# A nanobody against a SnoaL-like domain

## The starting interface

The starting design is a 125-residue nanobody (VHH) that meets its target, a SnoaL-like domain-containing protein, mainly through the CDR2 loop. Nothing here has been tested at the bench: all structures and all effects on binding are a model's predictions.

Target sequence: MTNTGAAWLERYVRAWETNDPADIAEVFSEDAVYDYRPDGSDSVTGRDAIAADWAAEGDEPGTWTFEGSVLTESPGLVVVQGITRYPGHADYDNLWVVRLDDDGRATRFTEWCTERAG

Starting nanobody: EVQLVESGGGLVEAGGSLRLSCVASGLDISKYALAWFRQVPGQEREFVSHIRRRRDVKYYADSVKGRFTISRDNAKNAMYLQMNELKPDDTAVYYCAASESSGRDLSDPDSYIFWGQGTQVTVSS

Computed backbone of the complex, before any changes:
């Protein structure tokens, strides 16, 4: 079965639901880079470091919802567009640029997040 | 040396607005969770708002939801609290704080290791 953008997104959302290091490890390659900001000012390098940072920073189950899909993809590149909602707090428009290796794991994941008008 | 310096406090009539600023030096705020707490003499520090490092997700205490807005400007190494519709119960010393690790309870002051010295906000009835 080929790994596609939709399959990667499904694994990402599962890791987000669980915050389990094993699930997070299915999302990223060993040398992956996670950019929290598109200007590169805050990045985490390496699957183990990403999993540790995610576990410490992860959203608590039941406090958020996500509606999103693959906007476009080509070999090794996926763009996801979505909305993350935190009831009682704030909602965010998301644009994610994901570079994939041949195994379908992200080698680089970059977030653009824009707060929706409240 | 890390310093967080609050400013923008003062005296305001009920229903008014203030904007607090917290400017950091010796620390890159883009890599931290940031928060505002407030304290009335003789009481414990009360959580007001925090902004997470990851995705800048914002959280508010129930008592300030819809009236207060937290924001950060990483280029200026600063955090802000816009306070609208102020009430006498909002009178307190306001502190900014930063956390190196974002434990899951960012409403707990024990999660923060860097603190400002505070700015007084007084809301007259």
């Amino acid at each position: 079965m080929t790994n596609t953008g939709a399959a990667w997104l499904e694994r990402y959302v599962r890791a987000w639901e669980t915050n389990d290091p094993a699930d997070i490890a299915e999302v990223f390659s060993e040398d992956a880079v996670y950019d929290y900001r598109p200007d590169g000012s805050d990045s985490v390098t390496g699957r183990d470091a990403i999993a540790a940072d995610w576990a410490a920073e992860g959203d608590e189950p039941g406090t958020w919802t996500f509606e999103g899909s693959v906007l476009t993809e080509s070999p090794g590149l996926v763009v996801v567009q979505g909305i993350t909602r935190y009831p009682g707090h704030a909602d965010y428009d998301n644009l994610w640029v994901v570079r994939l290796d041949d195994d379908g794991r992200a080698t680089r994941f970059t977030e653009w997040c824009t707060e929706r008008a409240g | 040396e890390v310093q967080l310096v609050e400013s923008g406090g003062g005296l305001v009539e009920a229903g008014g607005s203030l904007r607090l600023s917290c400017v950091a030096s010796g620390l890159d705020i883009s890599k931290y969770a940031l928060a505002w707490f407030r304290q009335v003499p003789g009481q414990e520090r009360e959580f007001v708002s925090h902004i997470r490092r990851r995705r800048d997700v914002k959280y508010y205490a129930d008592s300030v939801k819809g009236r207060f807005t937290i924001s950060r400007d990483n280029a200026k190494n600063a955090m802000y609290l816009q306070m609208n519709e102020l009430k006498p119960d909002d009178t307190a010393v306001y502190y900014c704080a930063a956390s190196e690790s974002s434990g899951r309870d960012l409403s707990d002051p024990d999660s923060y290791i860097f603190w400002g010295q505070g700015t007084q906000v007084t809301v007259s009835s």

Residues are numbered sequentially along each chain, without an antibody numbering scheme. Target residues are always labelled as such, and all others belong to the nanobody.

CDR2 opens with a run of arginines. Arg52 forms a salt bridge with target Asp59, and Arg53 pairs with target Asp42 and Asp53. Arg54 hydrogen-bonds to target Tyr12 and Tyr34 and lies against target Tyr36 and Trp54, while Arg55 reaches target Trp16 and Glu111. Asp56 pairs with target Arg37. Val57, Lys58 and Tyr59 then run along the target strands bearing Tyr86, His89, Tyr92 and Glu115. From CDR3, Ser102 touches target Ala56 and Glu57.

Each round mutates the current lead, the best design so far, and is judged against it.

## CDR2 and the neighboring CDR3 loop

Round 1 tries Lys58Gly, and the modelled interface deteriorates. Lys58 holds the target in two ways, through a backbone hydrogen bond to target Tyr92 and a salt bridge to target Glu115. Glycine could in principle keep the former, but it has no charge and makes the chain more flexible. Either change may explain why the variant has no reliable pose. The lysine stays.

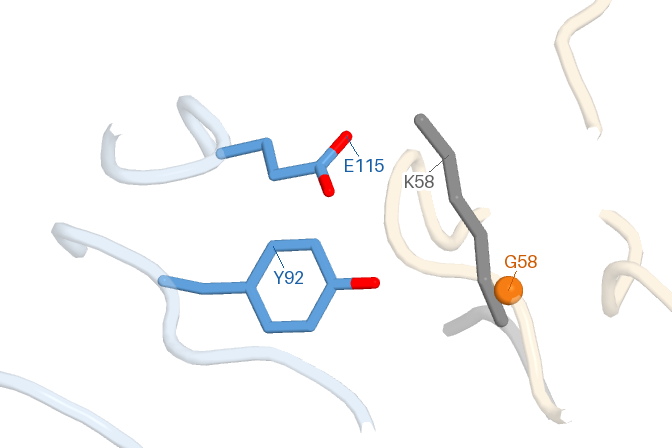
Lys58Gly laid onto the earlier design's pose near target Tyr92 and Glu115, with the old side chain gray, the new one orange and target residues blue. Each close-up shows one of several predicted models, with close polar atoms joined by dashes; a bond that most other predictions lack is treated as absent in the text.

In round 2, Arg104Trp in CDR3 is predicted to be tolerated, ranking about level with the current lead. The arginine only grazes target Glu60, whereas the tryptophan spreads over target Asn19 and the loop from Gly58 to Pro61. Arg54 also gains a backbone hydrogen bond to target Glu57. The added contact brings no clear benefit, and the mutation is not adopted.

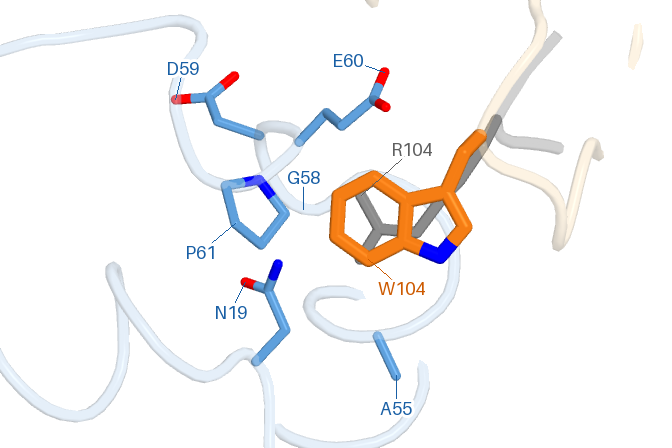
Arg104Trp beside target Asn19, Gly58, Asp59, Glu60 and Pro61.

Arg53Tyr, in round 3, ranks lower and is discarded. Arg53 rests on target Tyr36 while pairing with target Asp42 and Asp53. Tyrosine offers a ring for packing but no charge to answer these carboxylates, a likely reason the model cannot place the variant with confidence.

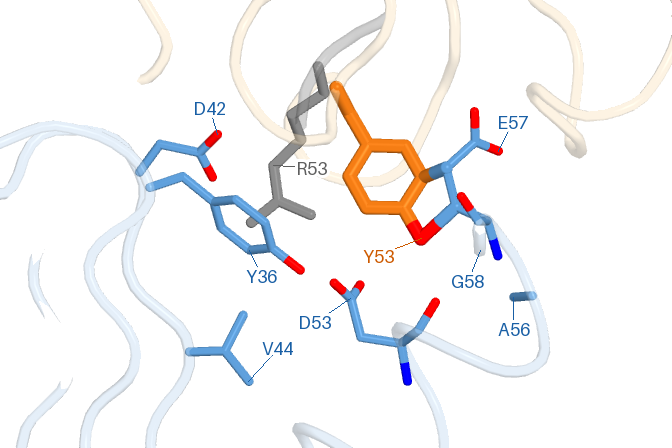
Arg53Tyr among target Tyr36, Asp42, Asp53 and Glu57.

Round 4 combines Asp56Arg/Arg104Trp, and the modelled interface improves. Arg56 gives up the aspartate's salt bridge to target Arg37, lies against that residue despite their like charges, and pairs with target Asp42. Guanidinium groups can stack, especially with a carboxylate nearby. Arg53 meanwhile leaves target Asp42 and Tyr36 and gains a hydrogen bond to the backbone of target Asp53, and Arg54 lets go of target Tyr12.

Trp104 makes no lasting contact here and was neutral alone, so Arg56 is the likelier source of the gain. The double mutant becomes the current lead.

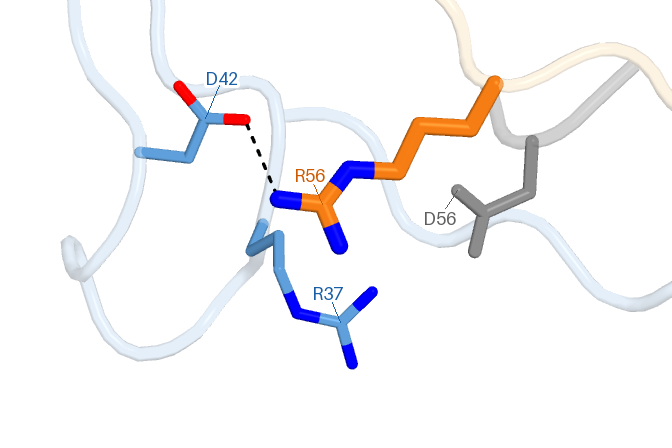
Asp56Arg with target Arg37 and Asp42.

With Arg55Leu in round 5, the modelled interface deteriorates sharply. Arg55 lies against target Trp16 and forms a salt bridge with target Glu111. Leucine could suit an aromatic neighbor, but it is shorter and uncharged, and no dependable pose emerges. The site appears to need reach and charge as well as a hydrophobic surface, and Arg55 is retained.

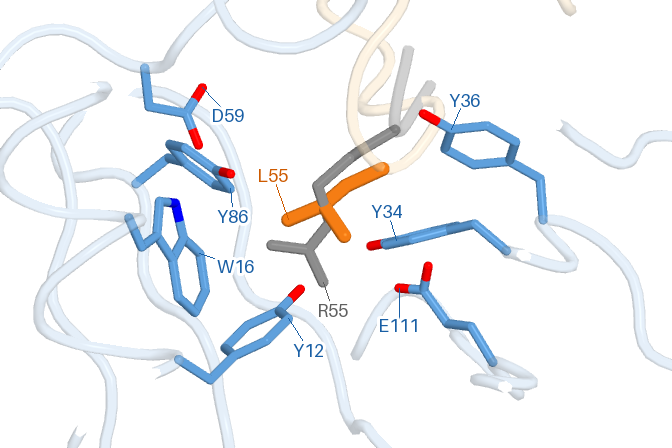
Arg55Leu among target residues including Trp16, Tyr36, Asp59 and Glu111.

Round 6 introduces Arg53Gly/Arg56Ile, which is computed to be unfavorable. In the current lead, Arg53 engages target Asp53 and Glu57, and Arg56 pairs with target Asp42. Neither replacement can form a salt bridge, and the binding mode becomes uncertain. Lost charge pairing is a plausible cause, though its share at each position is unknown. Both arginines stay.

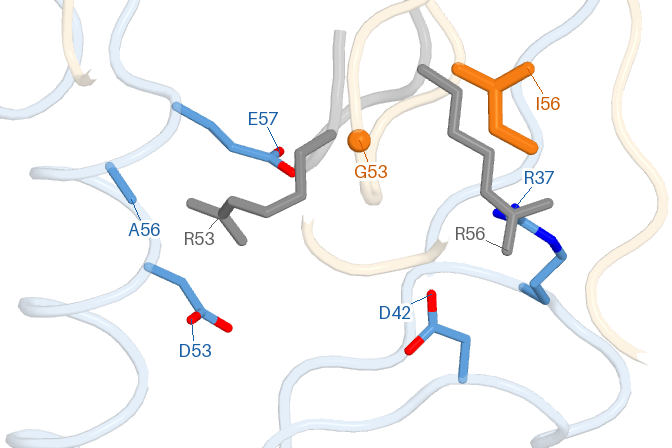
Arg53Gly/Arg56Ile near target Arg37, Asp42, Asp53 and Glu57.

Arg53Lys/Gly103Asp, in round 7, ranks far lower and is dropped. No convincing pose is found. Lysine keeps the charge at position 53 but lacks the broad, flat group with which arginine donates hydrogen bonds around target Asp53. In CDR3, Gly103 just brushes target Glu60, so an aspartate there would bring acid close to acid. Either mutation, or both, could be responsible.

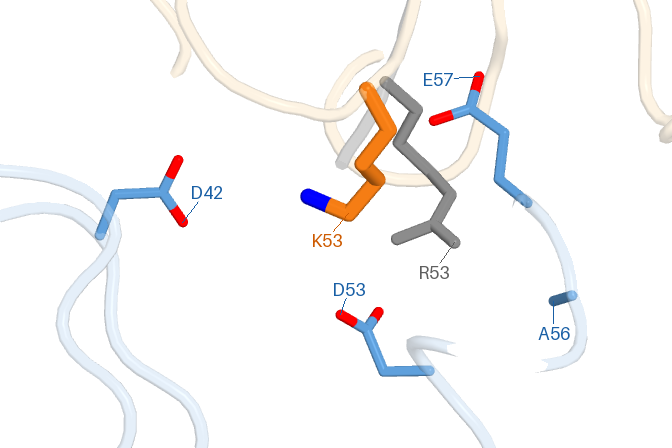
Arg53Lys laid onto the earlier design's pose, with target Asp42, Asp53, Ala56 and Glu57.

## The target's tyrosines and acidic loops

In round 8, Val57Ile/Ile113Val is predicted to be advantageous and becomes the current lead. Ile57 sits against target Tyr86 and Tyr92, as valine did, and its extra carbon may fill the space by these rings better. Position 113 in CDR3 makes no persistent target contact with either side chain, and Arg54 loses a hydrogen bond to target Tyr34. The contacts alone do not account for the gain or assign it to one mutation.

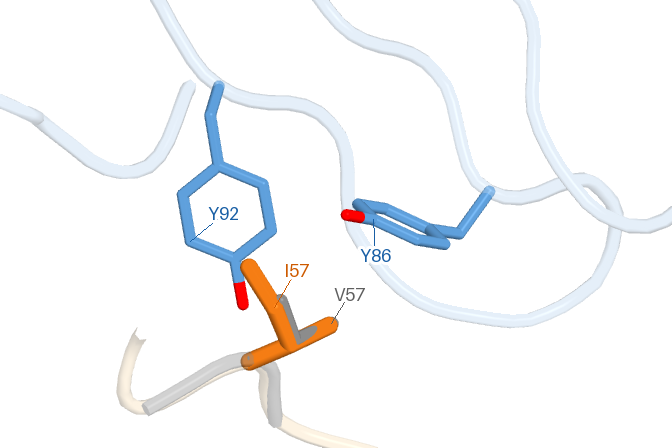
Val57Ile with target Tyr86 and Tyr92.

Round 9 tests Arg56Gln, which ranks lower. Glutamine only skims target Arg37 and Tyr92, and the salt bridge to target Asp42 disappears. Arg55 picks up hydrogen bonds to target Tyr12 and Tyr34, but Arg52 loses bonds to target Glu57 and Gly58, and Arg54 comes off target Trp54. This single mutation supports the reading of round 4: pairing with target Asp42 seems worth the nearness of a like charge. Arg56 is kept.

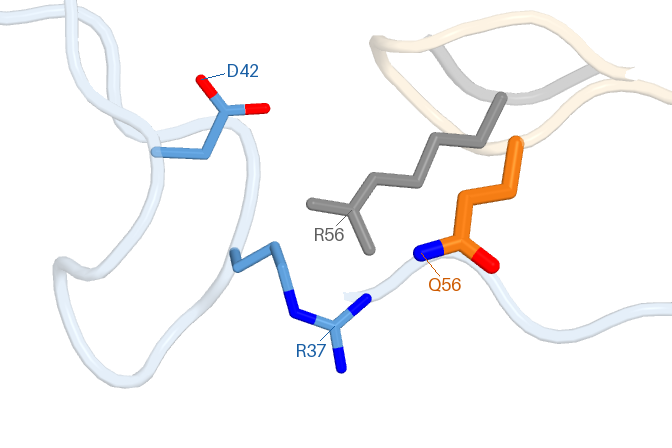
Arg56Gln with target Arg37 and Asp42.

Tyr59His/Gly103Trp follows in round 10 and is computed to be unfavorable. His59 keeps the tyrosine's contact with target His89 and adds target Tyr86. Where glycine lightly touched target Ala56, Trp103 lies against target Asn19 and hydrogen-bonds to the backbone of target Ala55. However, Arg52 loses its bonds to target Glu57 and Gly58, while Arg53 takes up a salt bridge with target Glu57. The bulky tryptophan may disturb the fit along this loop, but the histidine cannot be ruled out. Neither is carried forward.

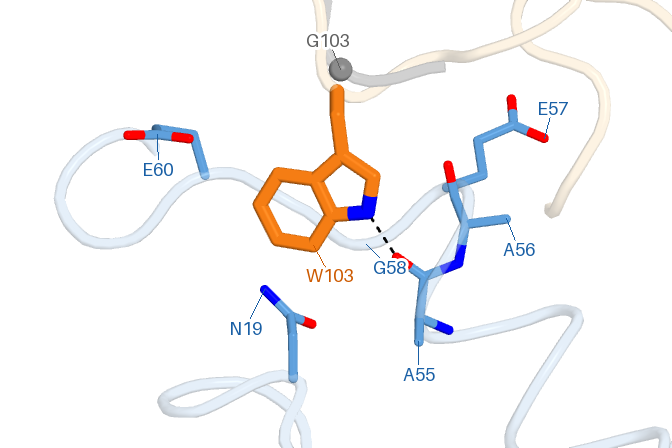
Gly103Trp beside target Asn19, Ala55, Ala56 and Glu57.

Round 11 brings Arg56Glu/Lys58Pro/Val113Ile, predicted to be severely damaging. The variant has no trustworthy pose and is set aside. Glu56 would put a negative charge where arginine pairs with target Asp42. Pro58 removes the charge facing target Glu115, restricts the backbone and lacks an amide hydrogen, which may compromise the bond to target Tyr92. Val113Ile restores the starting residue away from the interface. The CDR2 mutations are the natural suspects, although the effects cannot be separated.

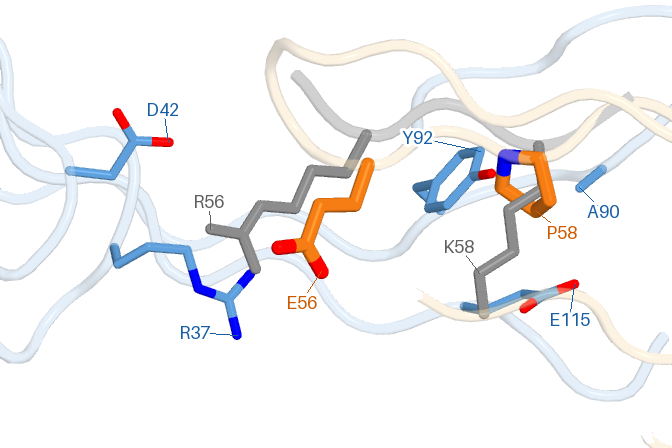
Arg56Glu/Lys58Pro laid onto the earlier design's pose, with target Arg37, Asp42, Tyr92 and Glu115.

In round 12, Arg52Lys ranks higher and takes over as the current lead. Arg52 forms salt bridges with target Glu57 and Asp59 and hydrogen-bonds to the backbone of target Glu57 and Gly58. Lys52 simply rests against target Glu57, so the contacts do not explain the result. One possibility is that a slimmer cation fits more easily beside the other arginines, as Arg55 now pairs with target Asp59.

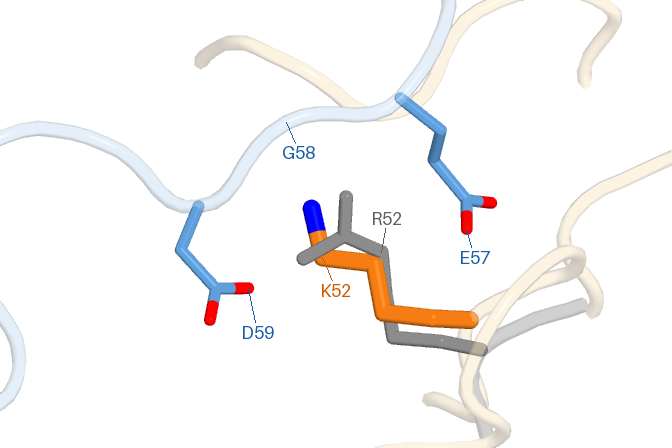
Arg52Lys beside target Glu57, Gly58 and Asp59.

Round 13 makes Arg54Lys/Arg55Val/Ser102Asp, and the modelled interface deteriorates greatly, leaving no well-defined pose. In the current lead, Arg54 hydrogen-bonds to target Tyr34 and fits against target Tyr36, Asp53, Trp54 and Glu57, a setting that suits its flat guanidinium group. Lysine may fill it less well. Val55 cannot reproduce the salt bridges to target Asp59 and Glu111, echoing round 5, and Asp102 puts an acid where serine touches target Glu57. Each could contribute, and none is kept.

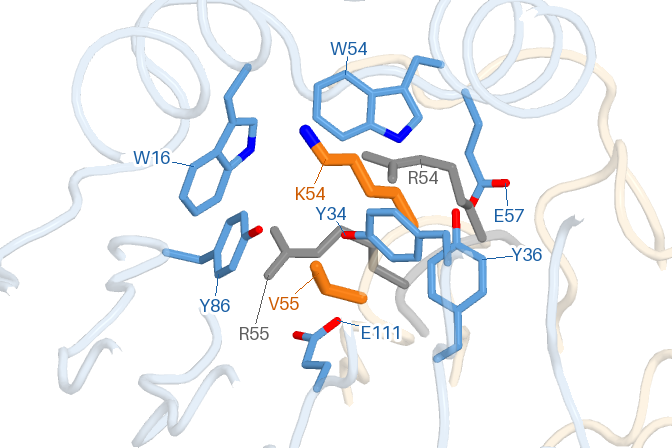
Arg54Lys/Arg55Val among target residues including Tyr34, Tyr36, Trp54, Glu57 and Glu111.

## The rim of the interface

Leu106Tyr, in round 14, is computed to be favorable and joins the current lead. Leu106 in CDR3 has no stable contact with the target, whereas tyrosine hydrogen-bonds to target His89. Its greater length and polar tip probably let CDR3 share a residue that Tyr59 already touches from CDR2.

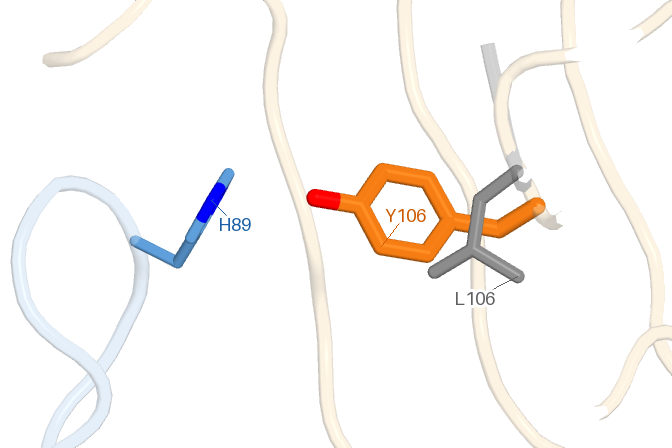
Leu106Tyr with target His89.

Round 15 tries Asp28Ala/Ser99Ala/Ser107Tyr; the modelled interface improves, and all three are kept. Neither position 28 in CDR1 nor positions 99 and 107 in CDR3 consistently touch the target, before or after. Trp104, however, gains a hydrogen bond to the backbone of target Gly58. The mutations may act indirectly, by shaping CDR3 or removing a negative charge from a binder facing an acidic surface, but no single one can be credited.

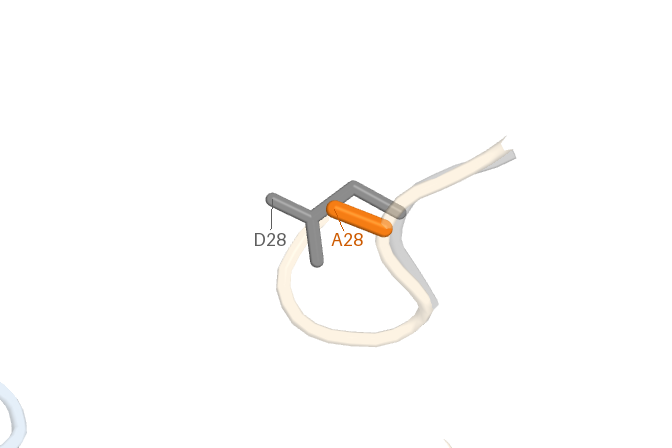
Asp28Ala, with no target residue close enough to be drawn.

## The resulting complex

The design from round 15 is the best overall. It ranks far higher than the start, and its interface is predicted with confidence. It carries Asp28Ala/Arg52Lys/Asp56Arg/Val57Ile/Ser99Ala/Arg104Trp/Leu106Tyr/Ser107Tyr/Ile113Val.

Final nanobody: EVQLVESGGGLVEAGGSLRLSCVASGLAISKYALAWFRQVPGQEREFVSHIKRRRRIKYYADSVKGRFTISRDNAKNAMYLQMNELKPDDTAVYYCAAAESSGWDYYDPDSYVFWGQGTQVTVSS

CDR2 still dominates. Trp104 now lies over target Glu60 and Pro61, and the framework residues Tyr60 and Lys65 join Tyr59 and Tyr106 around target His89.

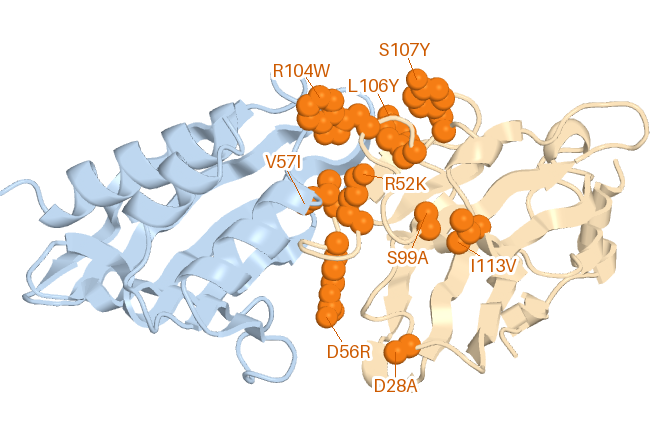
The whole final complex, with the target pale blue, the nanobody pale orange and side chains that differ from the start as orange spheres.

## What this target wants from a binder

The predictions favor a strongly basic CDR2 whose side chains can both pair with carboxylates and lie against aromatic rings. They favor arginine at 53 for target Asp53, at 55 for target Asp59 and Glu111, and at 56 for target Asp42, even beside target Arg37. Arg54 is well seated against target Tyr36 and Trp54, though it was never changed alone. Lysine is preferred at 52 and suits 58, opposite target Glu115.

Around this core, the best models have isoleucine at 57 against target Tyr86 and Tyr92, and tyrosines at 59 and 106 for target His89. Tryptophan at 104 is accommodated but gave no gain alone.

The predictions argue against removing positive charge at 53, 55, 56 or 58. More tentatively, since these changes came only in combinations, they disfavor proline at 58, acids at 56, 102 or 103, and bulk at 103. Extra contacts at the rim are no guarantee of a better predicted interface, and the CDR2 pairings should be preserved first.